Substitutions in an antibody Fv against UPF0235 protein A2V45_07930

The target was the bacterial UPF0235 protein A2V45_07930: MKGEGEARKKLLTVRVHPGSRKAKVEKLGEGEYRVHVLAPPEKGEANREVVAALADHFGLPPSRLRIVRGERSRIKLVALEPRG

The starting Fv, with heavy (HC) and light (LC) chains each numbered sequentially, was: VH: EVQLQQSGPELEKPGASVKISCMASGYPVTDLSSNWVKQSNGKSLEWIGNINTQLDFERYNQKFKDKATLTVDKSSSTAYMQLKSLTSEDSAVYYCARIIRPSDNVENNIYWGQGTSVTVSS VL: DIVMTQSPATLSVTPGDRVSLSCRASQSVGSYVHWYQQKSHESPRLLIKYAFENDIPSRFSGSGSGSDFTLSINSVEPEDVGVYYCQNKYSPVYTFGSGTKLEIK

Computed backbone of the complex, before any changes:
Amino acid sequence: MKGEGEARKKLLTVRVHPGSRKAKVEKLGEGEYRVHVLAPPEKGEANREVVAALADHFGLPPSRLRIVRGERSRIKLVALEPRG
Amino acid sequence: EVQLQQSGPELEKPGASVKISCMASGYPVTDLSSNWVKQSNGKSLEWIGNINTQLDFERYNQKFKDKATLTVDKSSSTAYMQLKSLTSEDSAVYYCARIIRPSDNVENNIYWGQGTSVTVSS
Amino acid sequence: DIVMTQSPATLSVTPGDRVSLSCRASQSVGSYVHWYQQKSHESPRLLIKYAFENDIPSRFSGSGSGSDFTLSINSVEPEDVGVYYCQNKYSPVYTFGSGTKLEIK
């Protein structure tokens, strides 16, 4: 049966590692990731880098990822909403 | 090094179906997303859709929703696209473009197959 | 769907020239634009990921955010001949621009 491409909302715990010249994503466990970014975690640039890196990692448009908690923290909670 | 090999050229009649394969080889990687792209007249690029095996869903450009069906066989690292009810407007080169992480601690990258020419005779 | 408008359609240059290729989105896409190069008889190749990342030769660079994006080549080499495409990676449908053909005079 063809799906509509819709998946359930998922929540990820993201540990931000600043100071990296190249973005990368490491899976640490089920629902837990370390994301390497250049900008400090408390800045909006870091949040954009986290969203971009995770979008690339999961093959999702960035419009379907949202930081729901920890916007200025090294530990961020990110919702994936692949489709509405 | 990740290499994507697509199935060979197809010549079909109107109304037929074709299934194009895209096999990833050369490096054991986690396949994250398989995208398909149509190139018409050697220039115009259109995203058809993608299938995400990690989150278990597929997305289609509405234009292709009733034309294309995307599937993946993870055991063989092969992505497939079936095109149905072919018309002359489906004549194009079709590419798979897959997001693959080539090694630990390396950024995901987009790798492209060599393309599969589909010609629908009138 | 977001329309990506590229200009110029064709750009004729001399090796060593600095050039800029324009891509404009019909609505904001943040920084979520990819740039691809397609040489004759080849598949596309990713040059710039998300407008501000550059994993390819240093002479290529991307800039822009929102709706206006630029791919720059600071010293064109003969091997750079081809068609360059921008792609919206923000919206649910990943739309491409119509391409800019780069030629050597």
């Amino acid at each position: 049966m063809k799906g509509e491409g819709e998946a359930r909302k998922k929540l990820l715990t993201v540990r931000v590692h600043p100071g990296s010249r190249k973005a990368k994503v490491e899976k640490l466990g089920e629902g837990e990731y370390r994301v390497h970014v250049l900008a400090p975690p408390e800045k909006g640039e870091a949040n954009r880098e986290v969203v971009a890196a995770l979008a690339d990692h999961f093959g999702l448009p960035p419009s379907r990822l949202r930081i729901v908690r920890g916007e200025r923290s090294r530990i961020k909670l990110v919702a994936l909403e692949p489709r509405g | 090094e990740v290499q994507l090999q697509q199935s060979g050229p197809e010549l079909e009649k109107p109304g037929a179906s074709v299934k194009i394969s895209c096999m990833a080889s050369g490096y054991p990687v986690t396949d994250l997303s398989s995208n398909w792209v149509k190139q018409s007249n050697g220039k115009s690029l259109e995203w058809i859709g993608n299938i995400n095996t990690q989150l278990d869903f597929e997305r289609y450009n509405q234009k292709f929703k009733d034309k294309a069906t995307l599937t993946v066989d993870k055991s063989s690292s092969t992505a497939y696209m079936q095109l149905k009810s072919l018309t002359s407007e489906d004549s194009a080169v079709y590419y798979c473009a897959r997001i693959i992480r080539p090694s630990d601690n390396v950024e995901n990258n987009i790798y492209w197959g060599q393309g599969t020419s589909v010609t629908v005779s009138s | 769907d977001i329309v990506m408008t590229q200009s110029p359609a064709t750009l004729s240059v001399t090796p060593g020239d600095r050039v800029s290729l324009s891509c404009r989105a019909s609505q904001s896409v943040g920084s979520y634009v990819h740039w691809y190069q397609q040489k004759s008889h080849e598949s596309p190749r990713l040059l710039i990921k998300y407008a501000f990342e550059n994993d390819i030769p240093s002479r290529f660079s991307g800039s822009g955010s929102g709706s206006d994006f630029t791919l720059s080549i600071n010293s064109v080499e003969p091997e750079d001949v081809g068609v360059y495409y921008c792609q919206n990676k923000y919206s649910p449908v990943y739309t491409f621009g119509s391409g800019t053909k780069l030629e050597i005079k």

All structures and outcomes here were computed predictions, untested by experiment.

LC Y94M was likely a wash against the starting design, which served as the reference. Methionine lay against target Pro61 as tyrosine had, suggesting that this contact did not require a ring. Elsewhere, HC Phe57 lost touch with target Ala7.

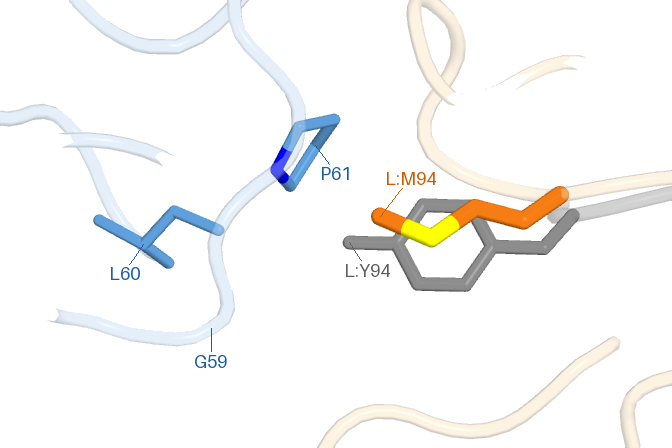
LC Y94M, with the old side chain in gray, the new one in orange, and target Gly59, Leu60 and Pro61 in blue. Throughout, dashed lines are the polar contacts of just the one model drawn; some don't hold up in repeat predictions, and the text doesn't count them.

With LC Y90I introduced, predicted affinity fell. The tyrosine had rested on target Ser63 and hydrogen-bonded to it through the backbone. Beta-branched isoleucine may have disturbed that arrangement, but the mutant could not be placed reliably enough to tell.

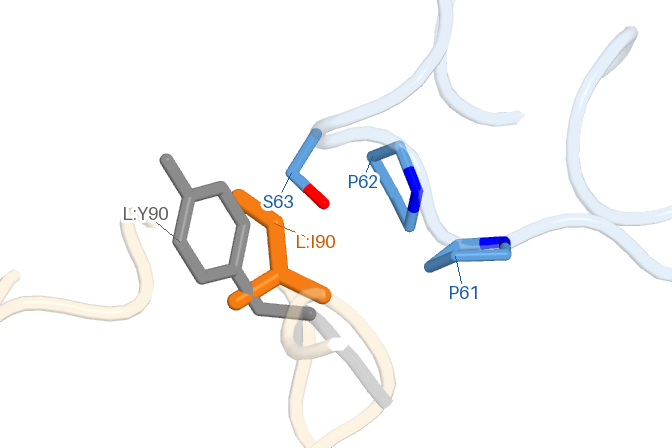
LC Y90I laid onto the reference pose, near target Pro61, Pro62 and Ser63.

HC R101P/LC Y32S was computed to be unfavorable. In the reference, the arginine hydrogen-bonded to the backbone of target Val25, and the tyrosine covered target Ala52 and Pro62. Proline has no hydrogen-bond donor and serine offers little packing surface, so either could have been responsible. No dependable pose emerged.

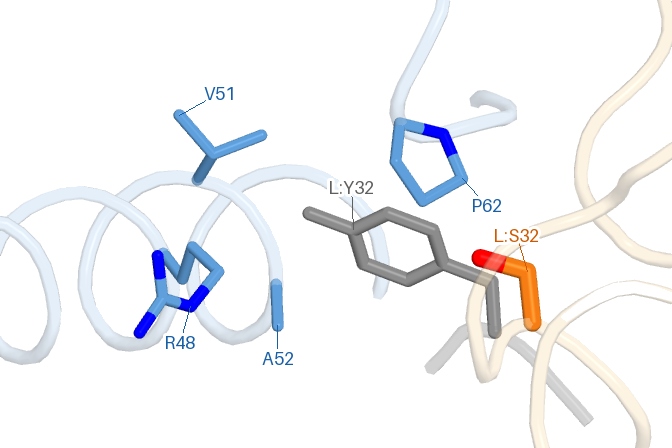
LC Y32S with target Arg48, Val51, Ala52 and Pro62.

HC F57W likely made no difference. Tryptophan kept the phenylalanine's contacts with target Leu60 and Pro82, left Ala7 and reached Glu81 and Arg83. The larger ring seemed to trade one patch of surface for another.

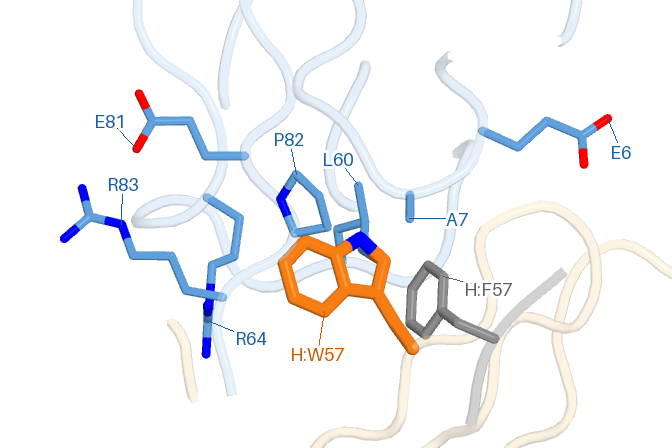
HC F57W among target Ala7, Leu60, Glu81, Pro82 and Arg83.

With HC N52Y, modelled affinity held steady. The asparagine's hydrogen bond to the backbone of target Phe58 gave way to tyrosine packing along Gly59, Leu60 and Pro61. The Fv also adopted a different pose, so this was more than a local exchange.

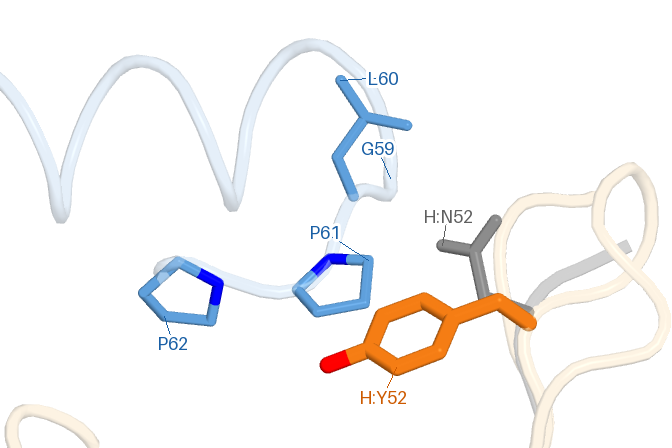
HC N52Y near target Gly59 through Pro62, with the old binder laid onto the new pose.

HC Q54Y/LC S91L had no clear predicted effect. HC Tyr54 stayed against target Phe58 and added a hydrogen bond to target Tyr33, while LC Leu91, like the serine, only grazed target Pro61 and Ser63. HC Arg101 gained a hydrogen bond to target His57, but HC Leu55 came away from target Phe58 and Leu80, perhaps cancelling the gains.

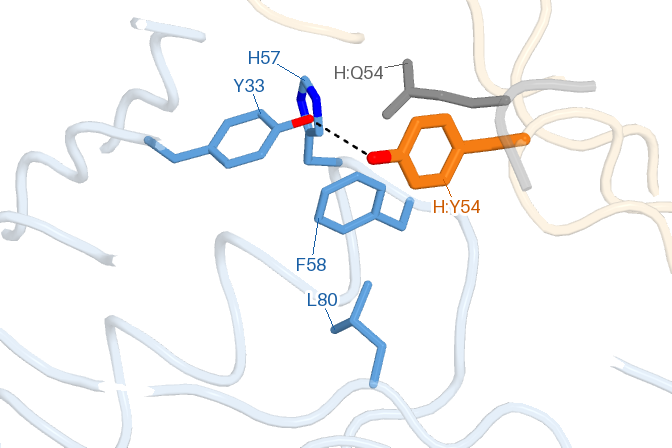
HC Q54Y beside target Tyr33, His57, Phe58 and Leu80.

LC Y32V/P92D was likely neutral. Valine kept target Ala52 but lost Pro62, and aspartate, like the proline, made only glancing contact. As the pose shifted, LC Lys89 formed a salt bridge with target Asp56 and LC Tyr50 reached target Ala23 and Ala53. These gains may have offset lost HC contacts with target Phe58, Gly59 and Leu80.

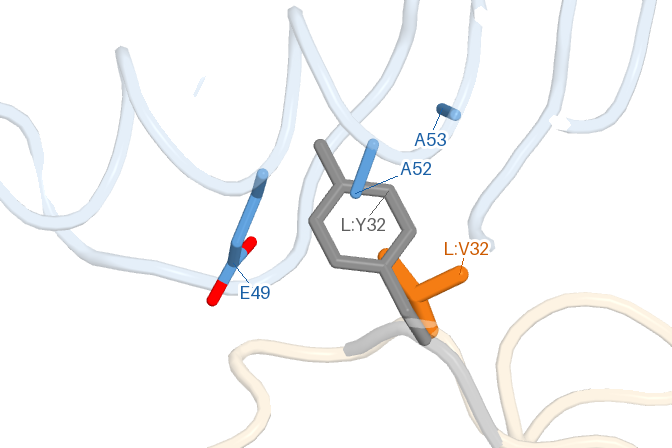
LC Y32V near target Glu49, Ala52 and Ala53, with the old binder laid onto the new pose.

With HC F57D/LC Y50S, expected affinity stayed level. Aspartate exchanged the ring's nonpolar contacts for a salt bridge to target Arg64 and packing against Arg83. Serine gave up the tyrosine's hold on target Ala52 and Asp56, while HC Asn108 gained a hydrogen bond to the backbone of target His57. One substitution may have masked the other.

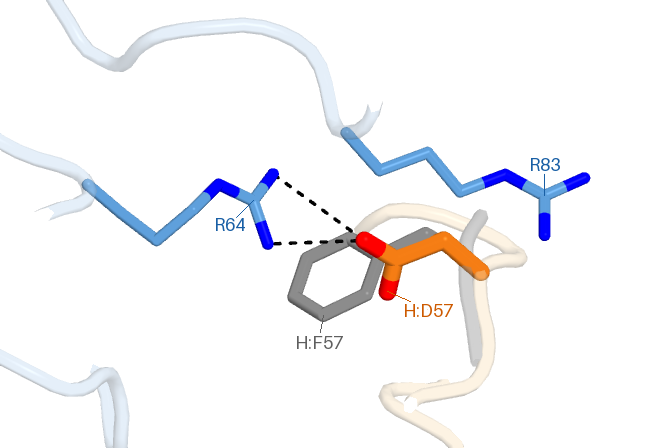
HC F57D with target Arg64 and Arg83, the old binder superimposed on the new pose.

LC Y32K was predicted to be strongly unfavorable, leaving the starting design as the reference. The mutant had no trustworthy pose. Replacing the ring on target Ala52 and Pro62 with lysine plausibly put a positive charge on a nonpolar patch, close to target Arg48.

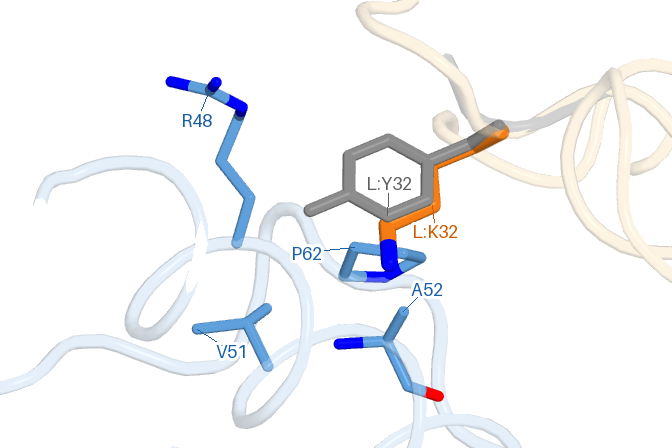
LC Y32K laid onto the reference pose, near target Arg48, Val51, Ala52 and Pro62.

HC Q54E was likely an improvement and became the reference. Glutamate kept the glutamine's contact with target Phe58 and added a salt bridge to Lys27 and a hydrogen bond to Tyr33. Tyrosine here had also reached target Tyr33, in a double mutant with no net benefit, so the charge pairing seemed the likelier cause. Elsewhere, LC Phe52 and Tyr90 gained packing while HC Leu55 and Phe57 lost some.

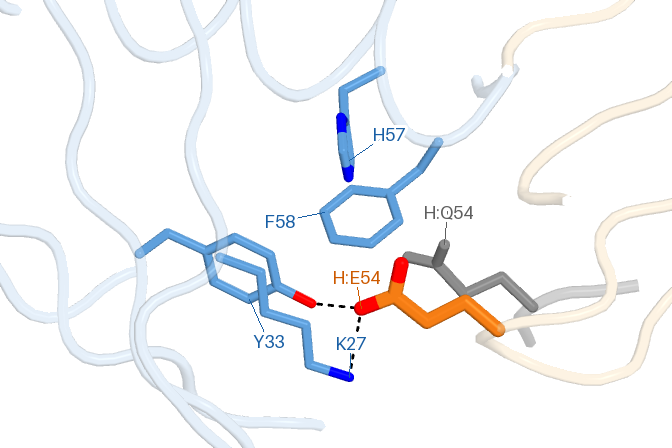
HC Q54E with target Lys27, Tyr33, His57 and Phe58.

With HC L55F added, predicted affinity dropped. Phenylalanine retained target Lys10 and Phe58 and also reached Leu80. However, HC Arg59 and LC Tyr94 lost hydrogen bonds to the backbone of target Gly59, and LC Tyr90 left target Pro62. The bulkier ring may have nudged that target loop away from its partners.

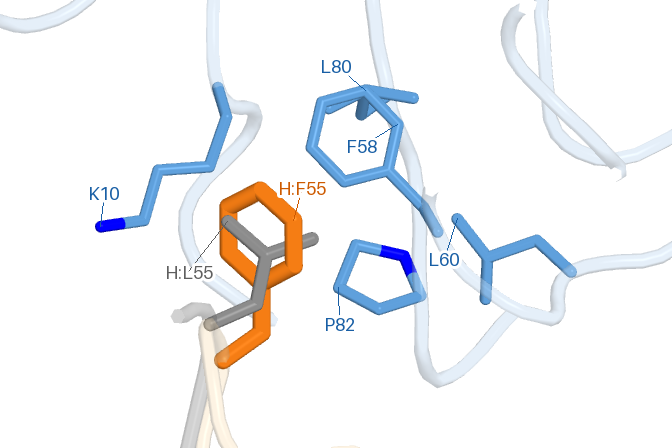
HC L55F among target Lys10, Phe58, Leu60, Leu80 and Pro82.

LC D55Q was modelled as unfavorable. Aspartate had only brushed target Lys22, and glutamine made no lasting contact. Removing a negative charge near that lysine could have weakened a longer-range attraction. LC Phe52 also lost target Ala23, and LC Tyr90 moved from target Pro62 to Ser63.

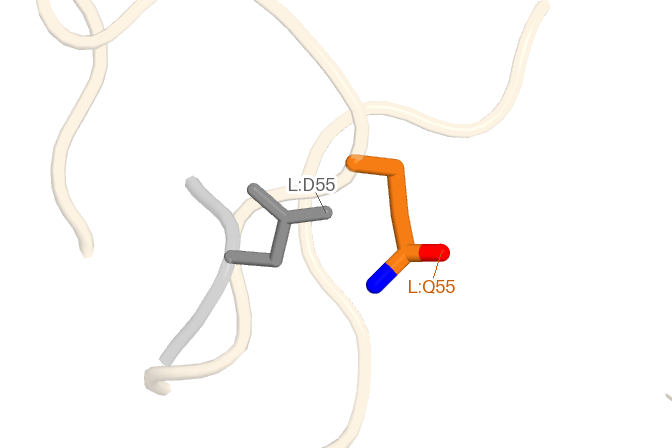
LC D55Q, with the old binder laid onto the new pose and no target residue close enough to draw.

HC R101P was a likely gain and was carried forward with HC Q54E. In the reference, the arginine only skimmed target Lys27 and His57. Proline had no stable contact itself, but HC Asp31 formed a salt bridge with target Lys27, HC Ile99 met target His57 and HC Pro102 met target Lys24, although other HC contacts with target His57 and Phe58 lapsed. Proline may have stiffened the loop or removed charge repulsion near target Lys27. This cast suspicion on LC Y32S in the earlier double mutant, though that background had lacked HC Glu54.

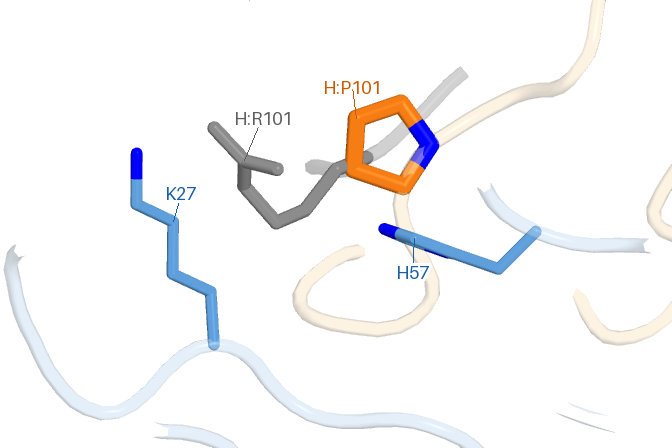
HC R101P near target Lys27 and His57.

With HC L55I/P102A introduced, computed affinity rose, and both substitutions entered the reference. Isoleucine left target Lys10, kept Phe58 and Leu80 and added Leu60 and Pro82, a hydrophobic cluster suited to an aliphatic side chain. Alanine stayed on target Lys24 and traded packing on Val25 and Glu26 for a backbone-to-backbone hydrogen bond with Val25, possibly using the amide hydrogen that proline lacks. HC Ser33 gained a hydrogen bond to the target backbone at His57, while HC Asn50 lost its own at Gly59. Neither substitution was tested alone, so the credit could not be divided.

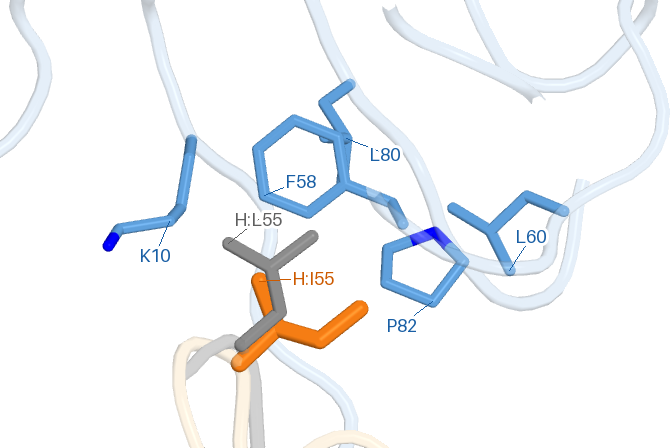
HC L55I among target Lys10, Phe58, Leu60, Leu80 and Pro82.

LC G30E/Y94F was likely a setback. LC position 30 did not engage the target as either glycine or glutamate. Phenylalanine lay along target Gly59, Leu60 and Pro61 but lacked the tyrosine's hydrogen bond to the Leu60 backbone, and several contacts gained in the previous mutant disappeared. The missing hydroxyl was a plausible but uncertain cause, since methionine had been tolerated here in the starting design and the glutamate might have acted indirectly.

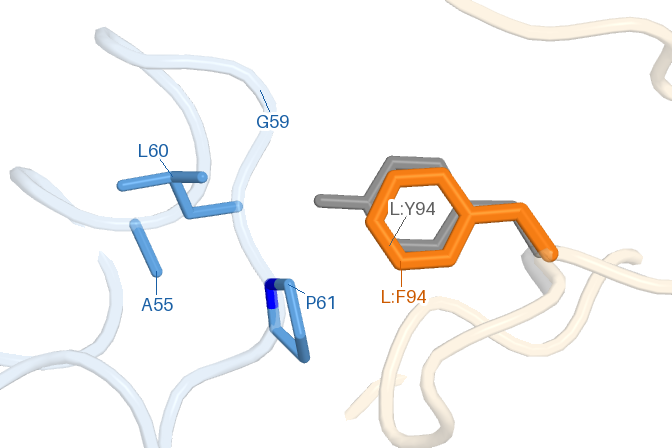
LC Y94F beside target Ala55, Gly59, Leu60 and Pro61.

With HC I99V, predicted affinity was essentially unchanged, and the reference stood. Valine kept the isoleucine's contact with target Asp56 and also touched His57, suggesting that either branched side chain fitted.

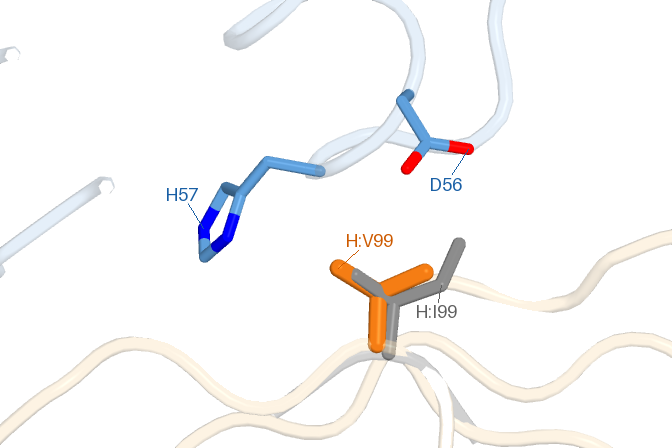
HC I99V with target Asp56 and His57.

The best design carried HC Q54E/L55I/R101P/P102A with an unchanged LC. It was predicted to be far better than the start, with a confidently modelled interface. Its sequence was: VH: EVQLQQSGPELEKPGASVKISCMASGYPVTDLSSNWVKQSNGKSLEWIGNINTEIDFERYNQKFKDKATLTVDKSSSTAYMQLKSLTSEDSAVYYCARIIPASDNVENNIYWGQGTSVTVSS VL: DIVMTQSPATLSVTPGDRVSLSCRASQSVGSYVHWYQQKSHESPRLLIKYAFENDIPSRFSGSGSGSDFTLSINSVEPEDVGVYYCQNKYSPVYTFGSGTKLEIK

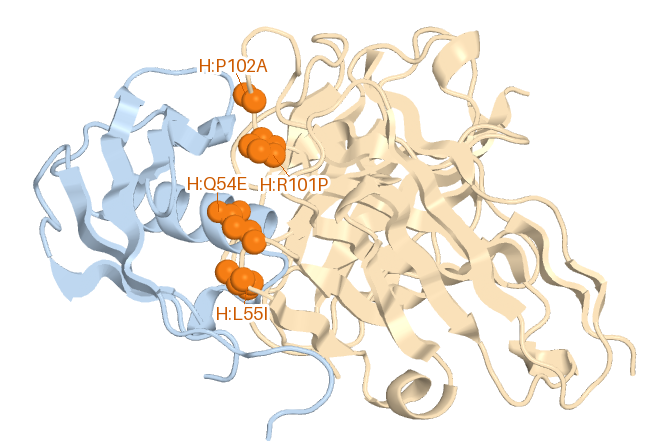
The whole final complex, with the target in pale blue, the binder in pale orange and side chains differing from the start as orange spheres.

Overall, the predictions favored a binder that combined nonpolar packing with matched charges. The clearest preferences were glutamate at HC 54, facing target Lys27 and Tyr33, and, alongside it, proline over arginine at HC 101. Isoleucine at HC 55, against target Phe58, Leu60, Leu80 and Pro82, was favored jointly with alanine at HC 102, whose backbone paired with target Val25. In the best model, polar HC Ser33, Asn52 and Arg59 and LC Tyr94 hydrogen-bonded to the target backbone from His57 to Leu60, and LC Tyr32 covered target Ala52 and Pro62. Salt bridges joined HC Asp31 to target Lys27, LC Asp55 to target Lys22 and LC Lys89 to target Asp56.

The predictions left room for tryptophan at HC 57 and valine at HC 99. They argued against lysine at LC 32 most strongly, and also against isoleucine at LC 90, phenylalanine at HC 55, neutral glutamine at LC 55 and the LC G30E/Y94F pair. Larger aromatic side chains brought no predicted gain where they were tried, so charge and fit appeared to matter more to this target than added bulk.